# Mutating a minibinder against a DUF7674 domain-containing protein

The starting design is a 66-residue minibinder that rests its second and third helices on a mostly helical patch of the target, a DUF7674 domain-containing protein from Sphingobacteriaceae. All structures and effects on binding here are computed, not measured, and reflect how a prediction judges the interface.

Target sequence: METKVIKTIREWLPQVIHEQICDDYTALQSLAGYFLQHIHGDEDQQAMAIEAAQIVNILYLNGKLHDKNAIENEFLSIIANEETPKSLKKHLAFFPKELRQVYLKTIIEN

Starting design: SREEDEKEVQALKEGLVAALQQKIKEDPGAAAEYQGFIIVVVKVTPNSTPLANMKRFVKLVLEFMQ

This is the structural model for those sequences.
């Protein structure tokens, strides 16, 4: 049975869900890679990164404990590990407001 | 030592909160953004926060404020 996380990502960003992705952790890892791939591109590519962050925000706010932990450990943690002093402002600007506090917490705890 | 690390994390926490509060006084128009940082920083527990993580976080936020 397909999880809500995978179903939601497939509905809005099907290119993120490759044939081998069958669990929330690998789906969120793929989505984090998609975000990082597009955030450094042109305005159209950056809009794709923004869309990915908006999907994650919806899943986080409506998710149970498992969903929140998976998003923190697999999506936010991957991005946080790539964070530098020069990139924080850009990454935060692309995150919905609600996700920003979770992200900052992830940086401290990661 | 672990006790020394915890004291240093606490000092960094207090210093960062103070710097963010000062930045809000200097730039009230950006207060909402800096308040968001303060909300996260005040929840830092020194006994469960690695010193390296806190140092990295402080560097990231100080650059953001520039």
């Amino acid at each position: 049975m397909e999880t809500k996380v995978i179903k939601t990502i497939r509905e809005w960003l099907p290119q993120v869900i490759h044939e081998q992705i069958c669990d929330d952790y690998t789906a969120l890892q793929s989505l984090a890679g998609y975000f990082l791939q597009h955030i450094h591109g042109d305005e159209d590519q950056q809009a794709m990164a923004i869309e990915a962050a908006q999907i994650v925000n919806i899943l986080y706010l409506n998710g149970k404990l498992h969903d929140k932990n998976a998003i923190e450990n697999e999506f936010l943690s991957i991005i946080a590990n790539e964070e530098t002093p020069k990139s924080l402002k850009k990454h935060l600007a692309f995150f919905p407001k609600e996700l920003r506090q979770v992200y900052l917490k992830t940086i401290i705890e990661n | 030592s672990r006790e020394e690390d915890e004291k240093e994390v606490q000092a960094l926490k207090e210093g960062l909160v103070a710097a963010l509060q000062q930045k809000i006084k200097e730039d009230p128009g950006a207060a909402a953004e800096y308040q968001g940082f303060i909300i996260v920083v005040v929840k830092v527990t020194p006994n469960s926060t690695p010193l390296a993580n806190m140092k990295r976080f402080v560097k990231l936020v100080l650059e953001f404020m520039q």

On binder helix 2, F37 lies against target L92 and L104, V40 against Q101 and L104, and V44 against I108. On helix 3, F57, L60 and F64 cover a largely nonpolar surface that includes target P85, L88, L92, L104, I107 and I108, while E63 touches P85. Binder N53 hydrogen-bonds to the target backbone at I108, and R56 does so at A80 and E83.

Each candidate is made from the parent, the best design so far, and compared with it.

## Candidate 1: F37D

Aspartate replaces the helix 2 phenylalanine that contacts target L92 and L104. Predicted affinity increases, and this candidate becomes the parent.

The pose shifts. D37 forms a salt bridge with target R100 and both touches and hydrogen-bonds to Q101. Binder E33 also pairs with R100, and Y34 settles against target L92 and A93. Binder V40 loses its contact with L104, V44 with I108, and R56 with A80. The likely gain comes from giving the target's arginine two acidic partners while another aromatic ring takes over at L92.

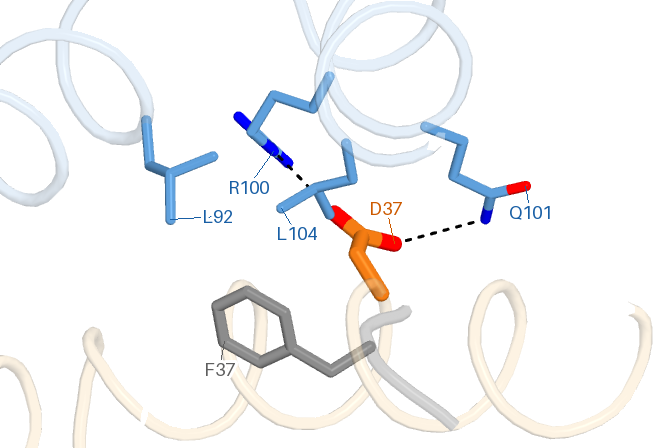
F37D with target L92, R100, Q101 and L104, showing the old side chain in gray, the new one in orange and target residues in blue. Dashes in these pictures mark polar contacts in a single prediction; some don't hold up in repeat predictions, and the text doesn't count them.

## Candidate 2: R56L

In the parent's pose, R56 on helix 3 hydrogen-bonds to the backbone of target N110. With leucine in its place, predicted affinity decreases sharply.

The model cannot place this binder reliably. Leucine is shorter and has no side-chain hydrogen-bond donor, so the mutation probably removes an anchor to the end of the target chain.

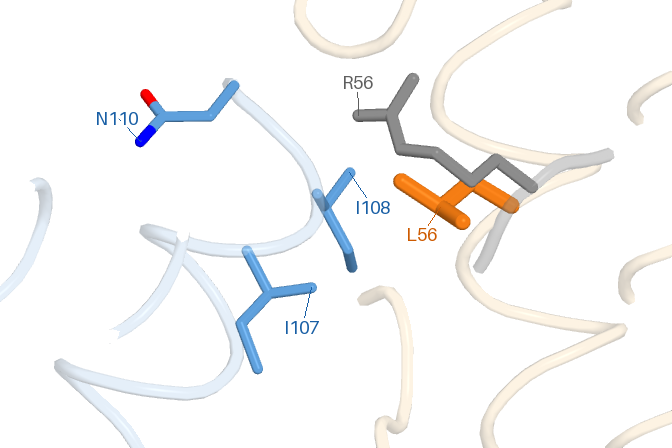
R56L overlaid on the parent's pose, with target I107, I108 and N110.

## Candidate 3: I38K and F64S

Binder I38, on helix 2 against target L104, becomes lysine, and F64, on helix 3 against L88 and K89, becomes serine. The result is a large decrease in predicted affinity.

No dependable binding mode emerges. One mutation puts charge beside a leucine and the other removes a broad nonpolar face. Either could be responsible.

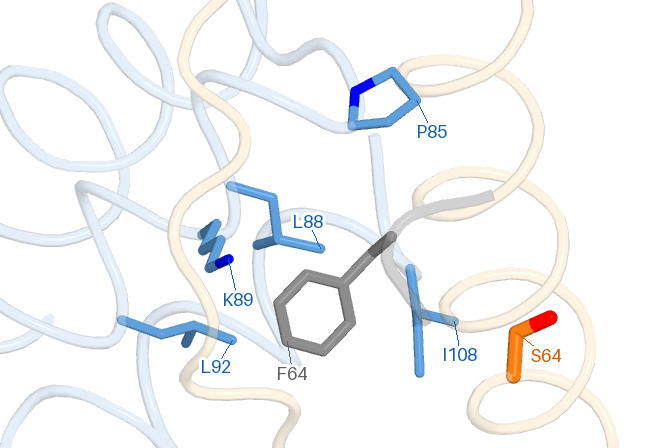
F64S overlaid on the parent's pose, with target P85, L88, K89, L92 and I108.

## Candidate 4: D37L and V44K

On helix 2, leucine replaces D37, the partner of target R100 and Q101, and lysine replaces V44, which now has no stable target contact. Predicted affinity falls steeply.

The docking is uncertain. Leucine cannot keep the salt bridge or the hydrogen bond, a plausible cause, although this candidate does not separate the two mutations.

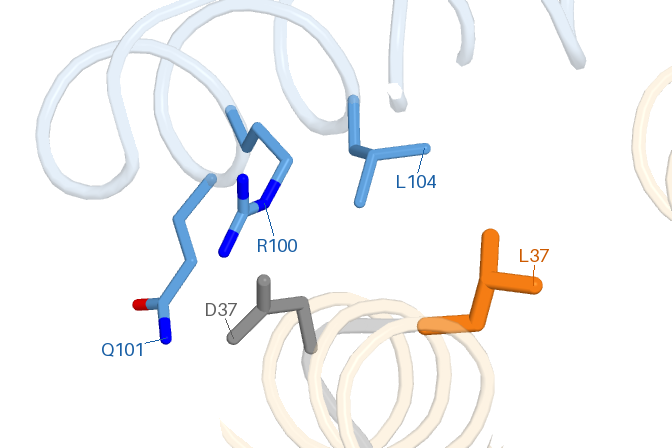
D37L superimposed on the parent's pose, near target R100, Q101 and L104.

## Candidate 5: F57H and L60T

Two helix 3 residues change: F57, which contacts target L104, I107 and I108, becomes histidine, and L60, which contacts E83, T84, P85 and L88, becomes threonine. Together they greatly decrease predicted affinity.

The prediction offers no trustworthy pose. Smaller, more polar side chains presumably cover this nonpolar surface poorly, but the share of each is unknown.

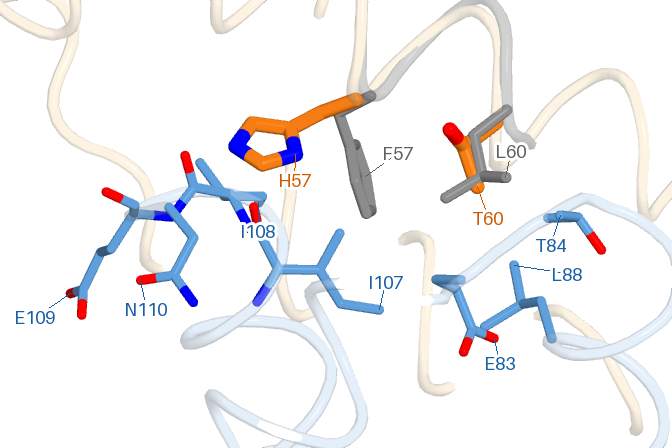
F57H and L60T overlaid on the parent's pose, with target residues including E83, T84, L88, I107 and I108.

## Candidate 6: I38V and R56Y

Valine trims one carbon from binder I38, which leans on target L104, and tyrosine replaces R56, the hydrogen-bond donor to the N110 backbone. Predicted affinity drops far below the parent's.

V38 only grazes target L104, and Y56 only grazes E83, without the backbone bond. Both helices seem to lose some grip, and either loss may contribute.

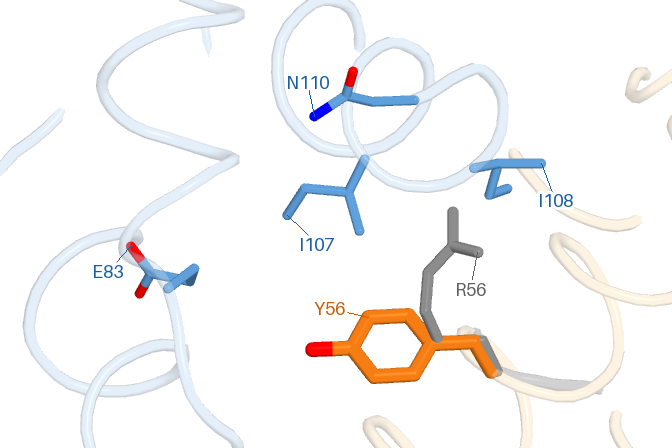
R56Y with target E83, I107, I108 and N110.

## Candidate 7: E33Y and F57Y

Tyrosines replace binder E33, which pairs with target R100, and F57, which sits on L104, I107 and I108. A large decrease in predicted affinity follows.

The placement is too uncertain to read new contacts. E33Y gives up a charge pair, and F57Y may push a hydroxyl into nonpolar surroundings. Their effects cannot be told apart.

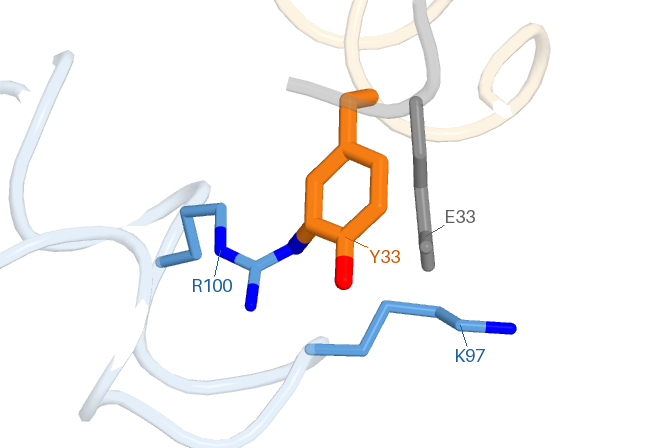
E33Y with target K97 and R100.

## Candidate 8: T45V and L60F

Binder T45, a loop residue that brushes target I108, becomes valine. L60, set among target E83, T84, P85 and L88, becomes phenylalanine. Predicted affinity decreases markedly.

The model finds no convincing arrangement. The ring may be too bulky for the leucine's site, or the loop may depend on threonine's hydroxyl.

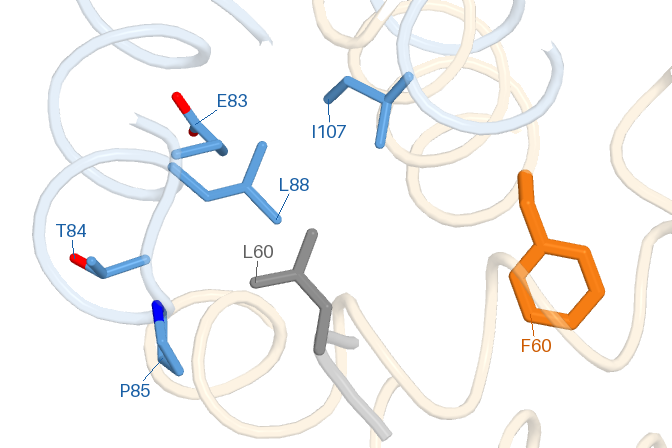
L60F overlaid on the parent's pose, with target E83, T84, P85, L88 and I107.

## Candidate 9: A31S

Serine adds a hydroxyl to A31, a helix 2 residue with no consistent target contact. Predicted affinity is much lower.

The pose becomes unreliable, and the contacts do not explain why. Serine favors helices less than alanine does, so an effect on the binder's own fold is possible.

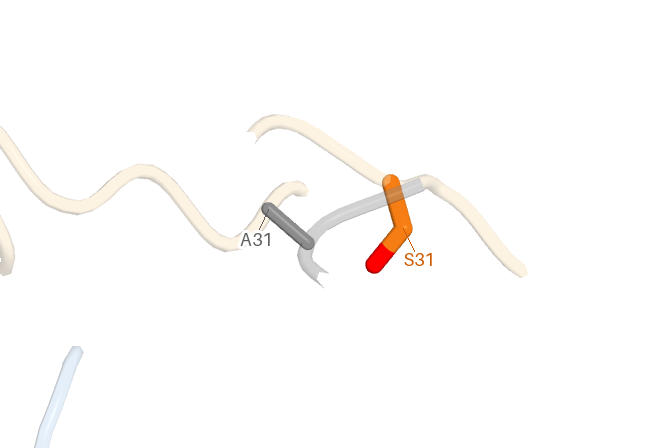
A31S superimposed on the parent's pose, with no target residue close enough to draw.

## Candidate 10: E63V

On helix 3, E63 rests against target P85. Exchanging it for valine strongly decreases predicted affinity.

No well-defined complex results. Valine is short and branches near the backbone, so it may miss P85 or unsettle the helix. The lost charge could also matter.

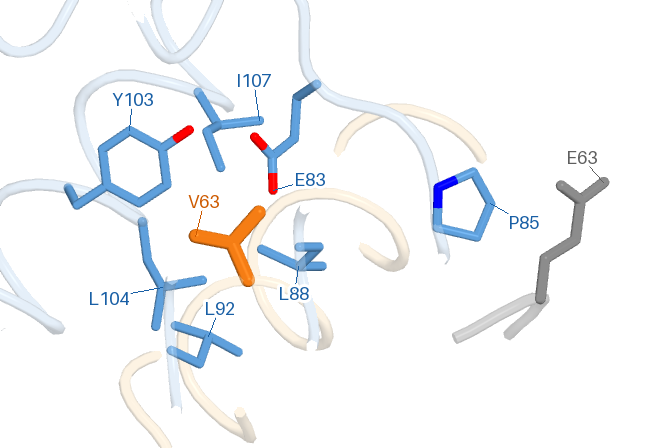
E63V overlaid on the parent's pose, with target residues including E83, P85, L88 and L92.

## Candidate 11: V40K and V44K

Lysines replace two helix 2 valines: V40, which touches target Q101, and V44, which has no lasting contact. Predicted affinity increases, and both mutations join F37D in the new parent.

K40 keeps the contact with Q101 and K44 just reaches it. Binder D37 loses its contacts with Q101 but retains the salt bridge to R100. These changes do not clearly explain the gain. Lysine may suit a partly exposed helix edge better than valine, though neither mutation can be credited alone. Since V44K is tolerated here, D37L looks the likelier cause of the decrease in candidate 4.

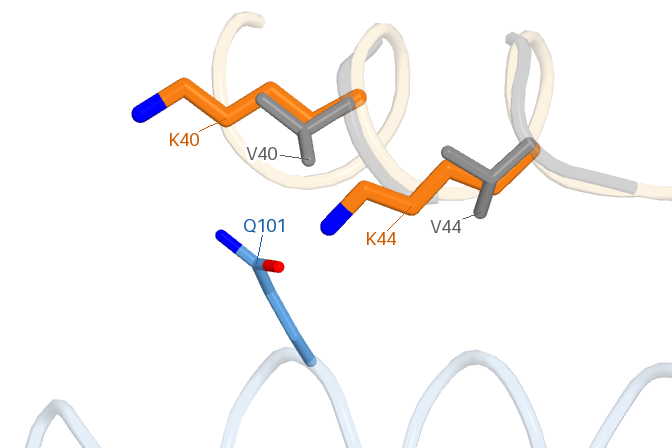
V40K and V44K with target Q101.

## Candidate 12: Q21E

Glutamate replaces Q21 on binder helix 1, which has no regular contact with the target. Predicted affinity is essentially unchanged, and the parent is kept.

E21 makes no regular contact either, so the added charge probably lies too far away to matter.

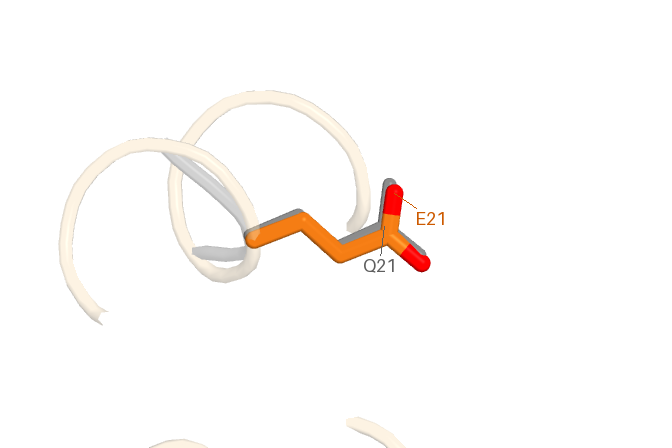
Q21E, with no target residue near enough to draw.

## Candidate 13: V17I

V17, also on helix 1 and outside the interface, grows by one carbon to isoleucine. Predicted affinity stays about level, and the mutation is not carried forward.

I17 also stays out of the interface, and the binder appears to accommodate the extra bulk.

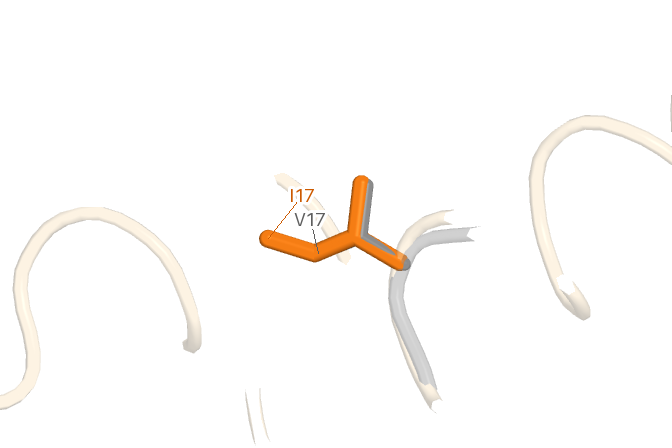
V17I, with no target residue within drawing range.

## Candidate 14: K40L and R56Y

Binder K40, against target Q101, becomes leucine. R56, which in this parent hydrogen-bonds to the backbone of target I107, becomes tyrosine. Predicted affinity decreases by a wide margin.

L40 makes only glancing contact with Q101, as does Y56 with target E83. Every candidate that replaces R56 fares badly, which suggests that its backbone bond matters, although K40L may contribute here.

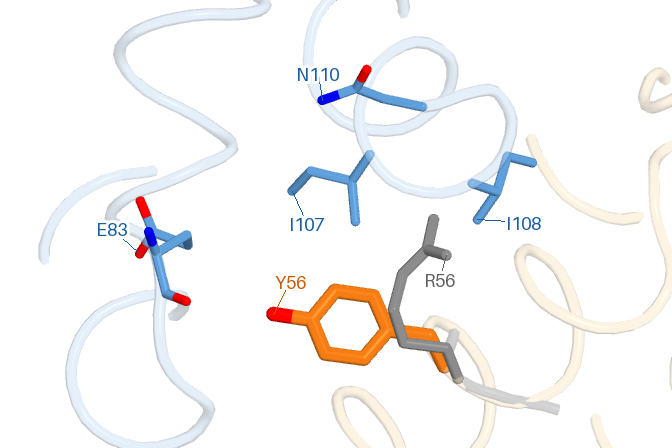
R56Y beside target E83, I107, I108 and N110.

## Candidate 15: V41D

Aspartate replaces V41, which reaches from helix 2 to target Q101, L104 and K105. The loss in predicted affinity is large.

The model no longer settles on a pose. Despite the nearby target lysine, stripping water from a carboxylate beside L104 probably costs more than a charge pair could return.

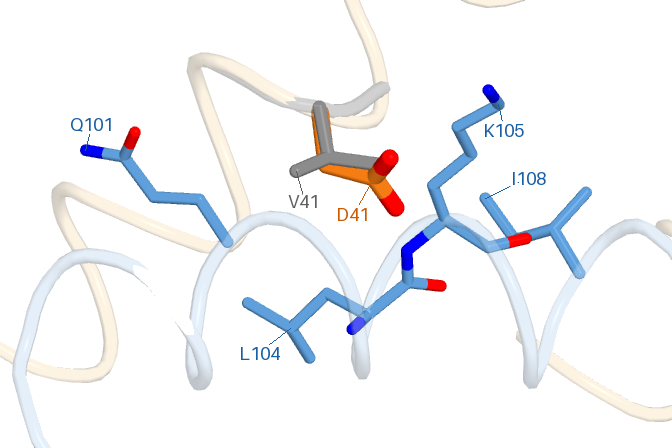
V41D with target Q101, L104, K105 and I108.

## Candidate 16: S48E

S48, in a binder loop with no persistent target contact, becomes glutamate. Predicted affinity decreases substantially.

The binder's position is uncertain, and no lost side-chain contact accounts for this. Serine may help shape the loop that aligns helices 2 and 3.

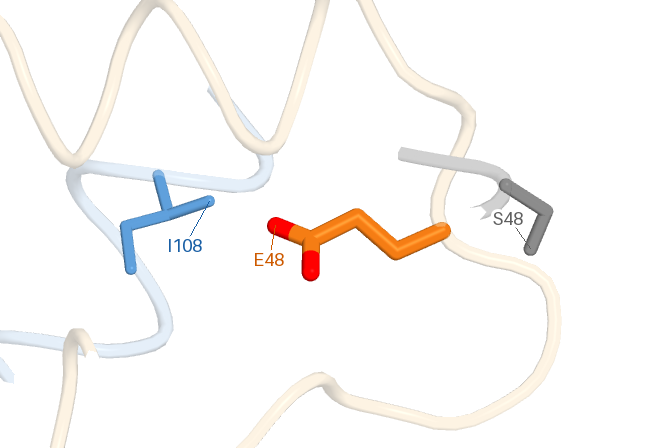
S48E overlaid on the parent's pose, with target I108.

## The final design: F37D, V40K and V44K

The best design is candidate 11. Its predicted affinity is far above the starting design's, and its interface is modelled with confidence.

Final sequence: SREEDEKEVQALKEGLVAALQQKIKEDPGAAAEYQGDIIKVVKKTPNSTPLANMKRFVKLVLEFMQ

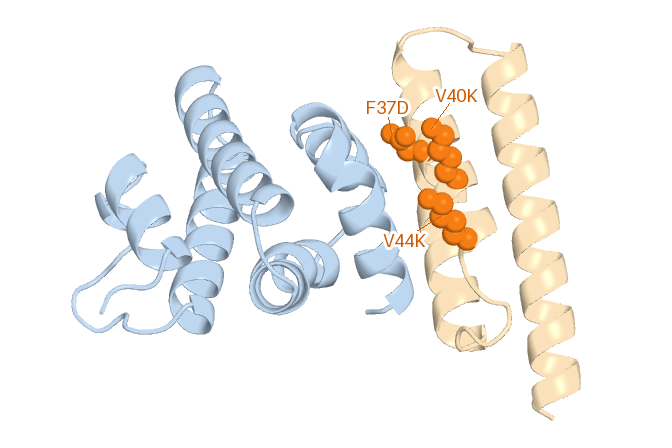
The whole final complex, with the target in pale blue, the binder in pale orange and the side chains from F37D, V40K and V44K as orange spheres.

## What this target wants from a binder

The predictions favor a nonpolar center. Binder I38, V41 and F57 gather around target L104, with F57 extending to I107 and I108. Binder L60 and F64 cover target P85 and L88, and Y34 covers L92 and A93. Candidates that add polarity or alter size at positions 38, 41, 57, 60 or 64 all lose predicted affinity, though only V41D is tested alone.

Around that center, the predictions favor polar side chains matched to their neighbors. Acidic residues at binder positions 33 and 37 pair with target R100, and the lysines at 40 and 44 are favored together near Q101. Binder N53 and R56 hydrogen-bond to the backbone near the target's C-terminus, and glutamate is preferred to valine at 63. Placement is decisive: aspartate raises predicted affinity at 37, facing an arginine, but lowers it one helical turn away at 41, against a leucine.

The predictions argue against trading R56 or the acidic pair for nonpolar or aromatic residues. They also call for care outside the interface, where the mild helix 1 mutations are neutral but A31S and S48E are strongly disfavored.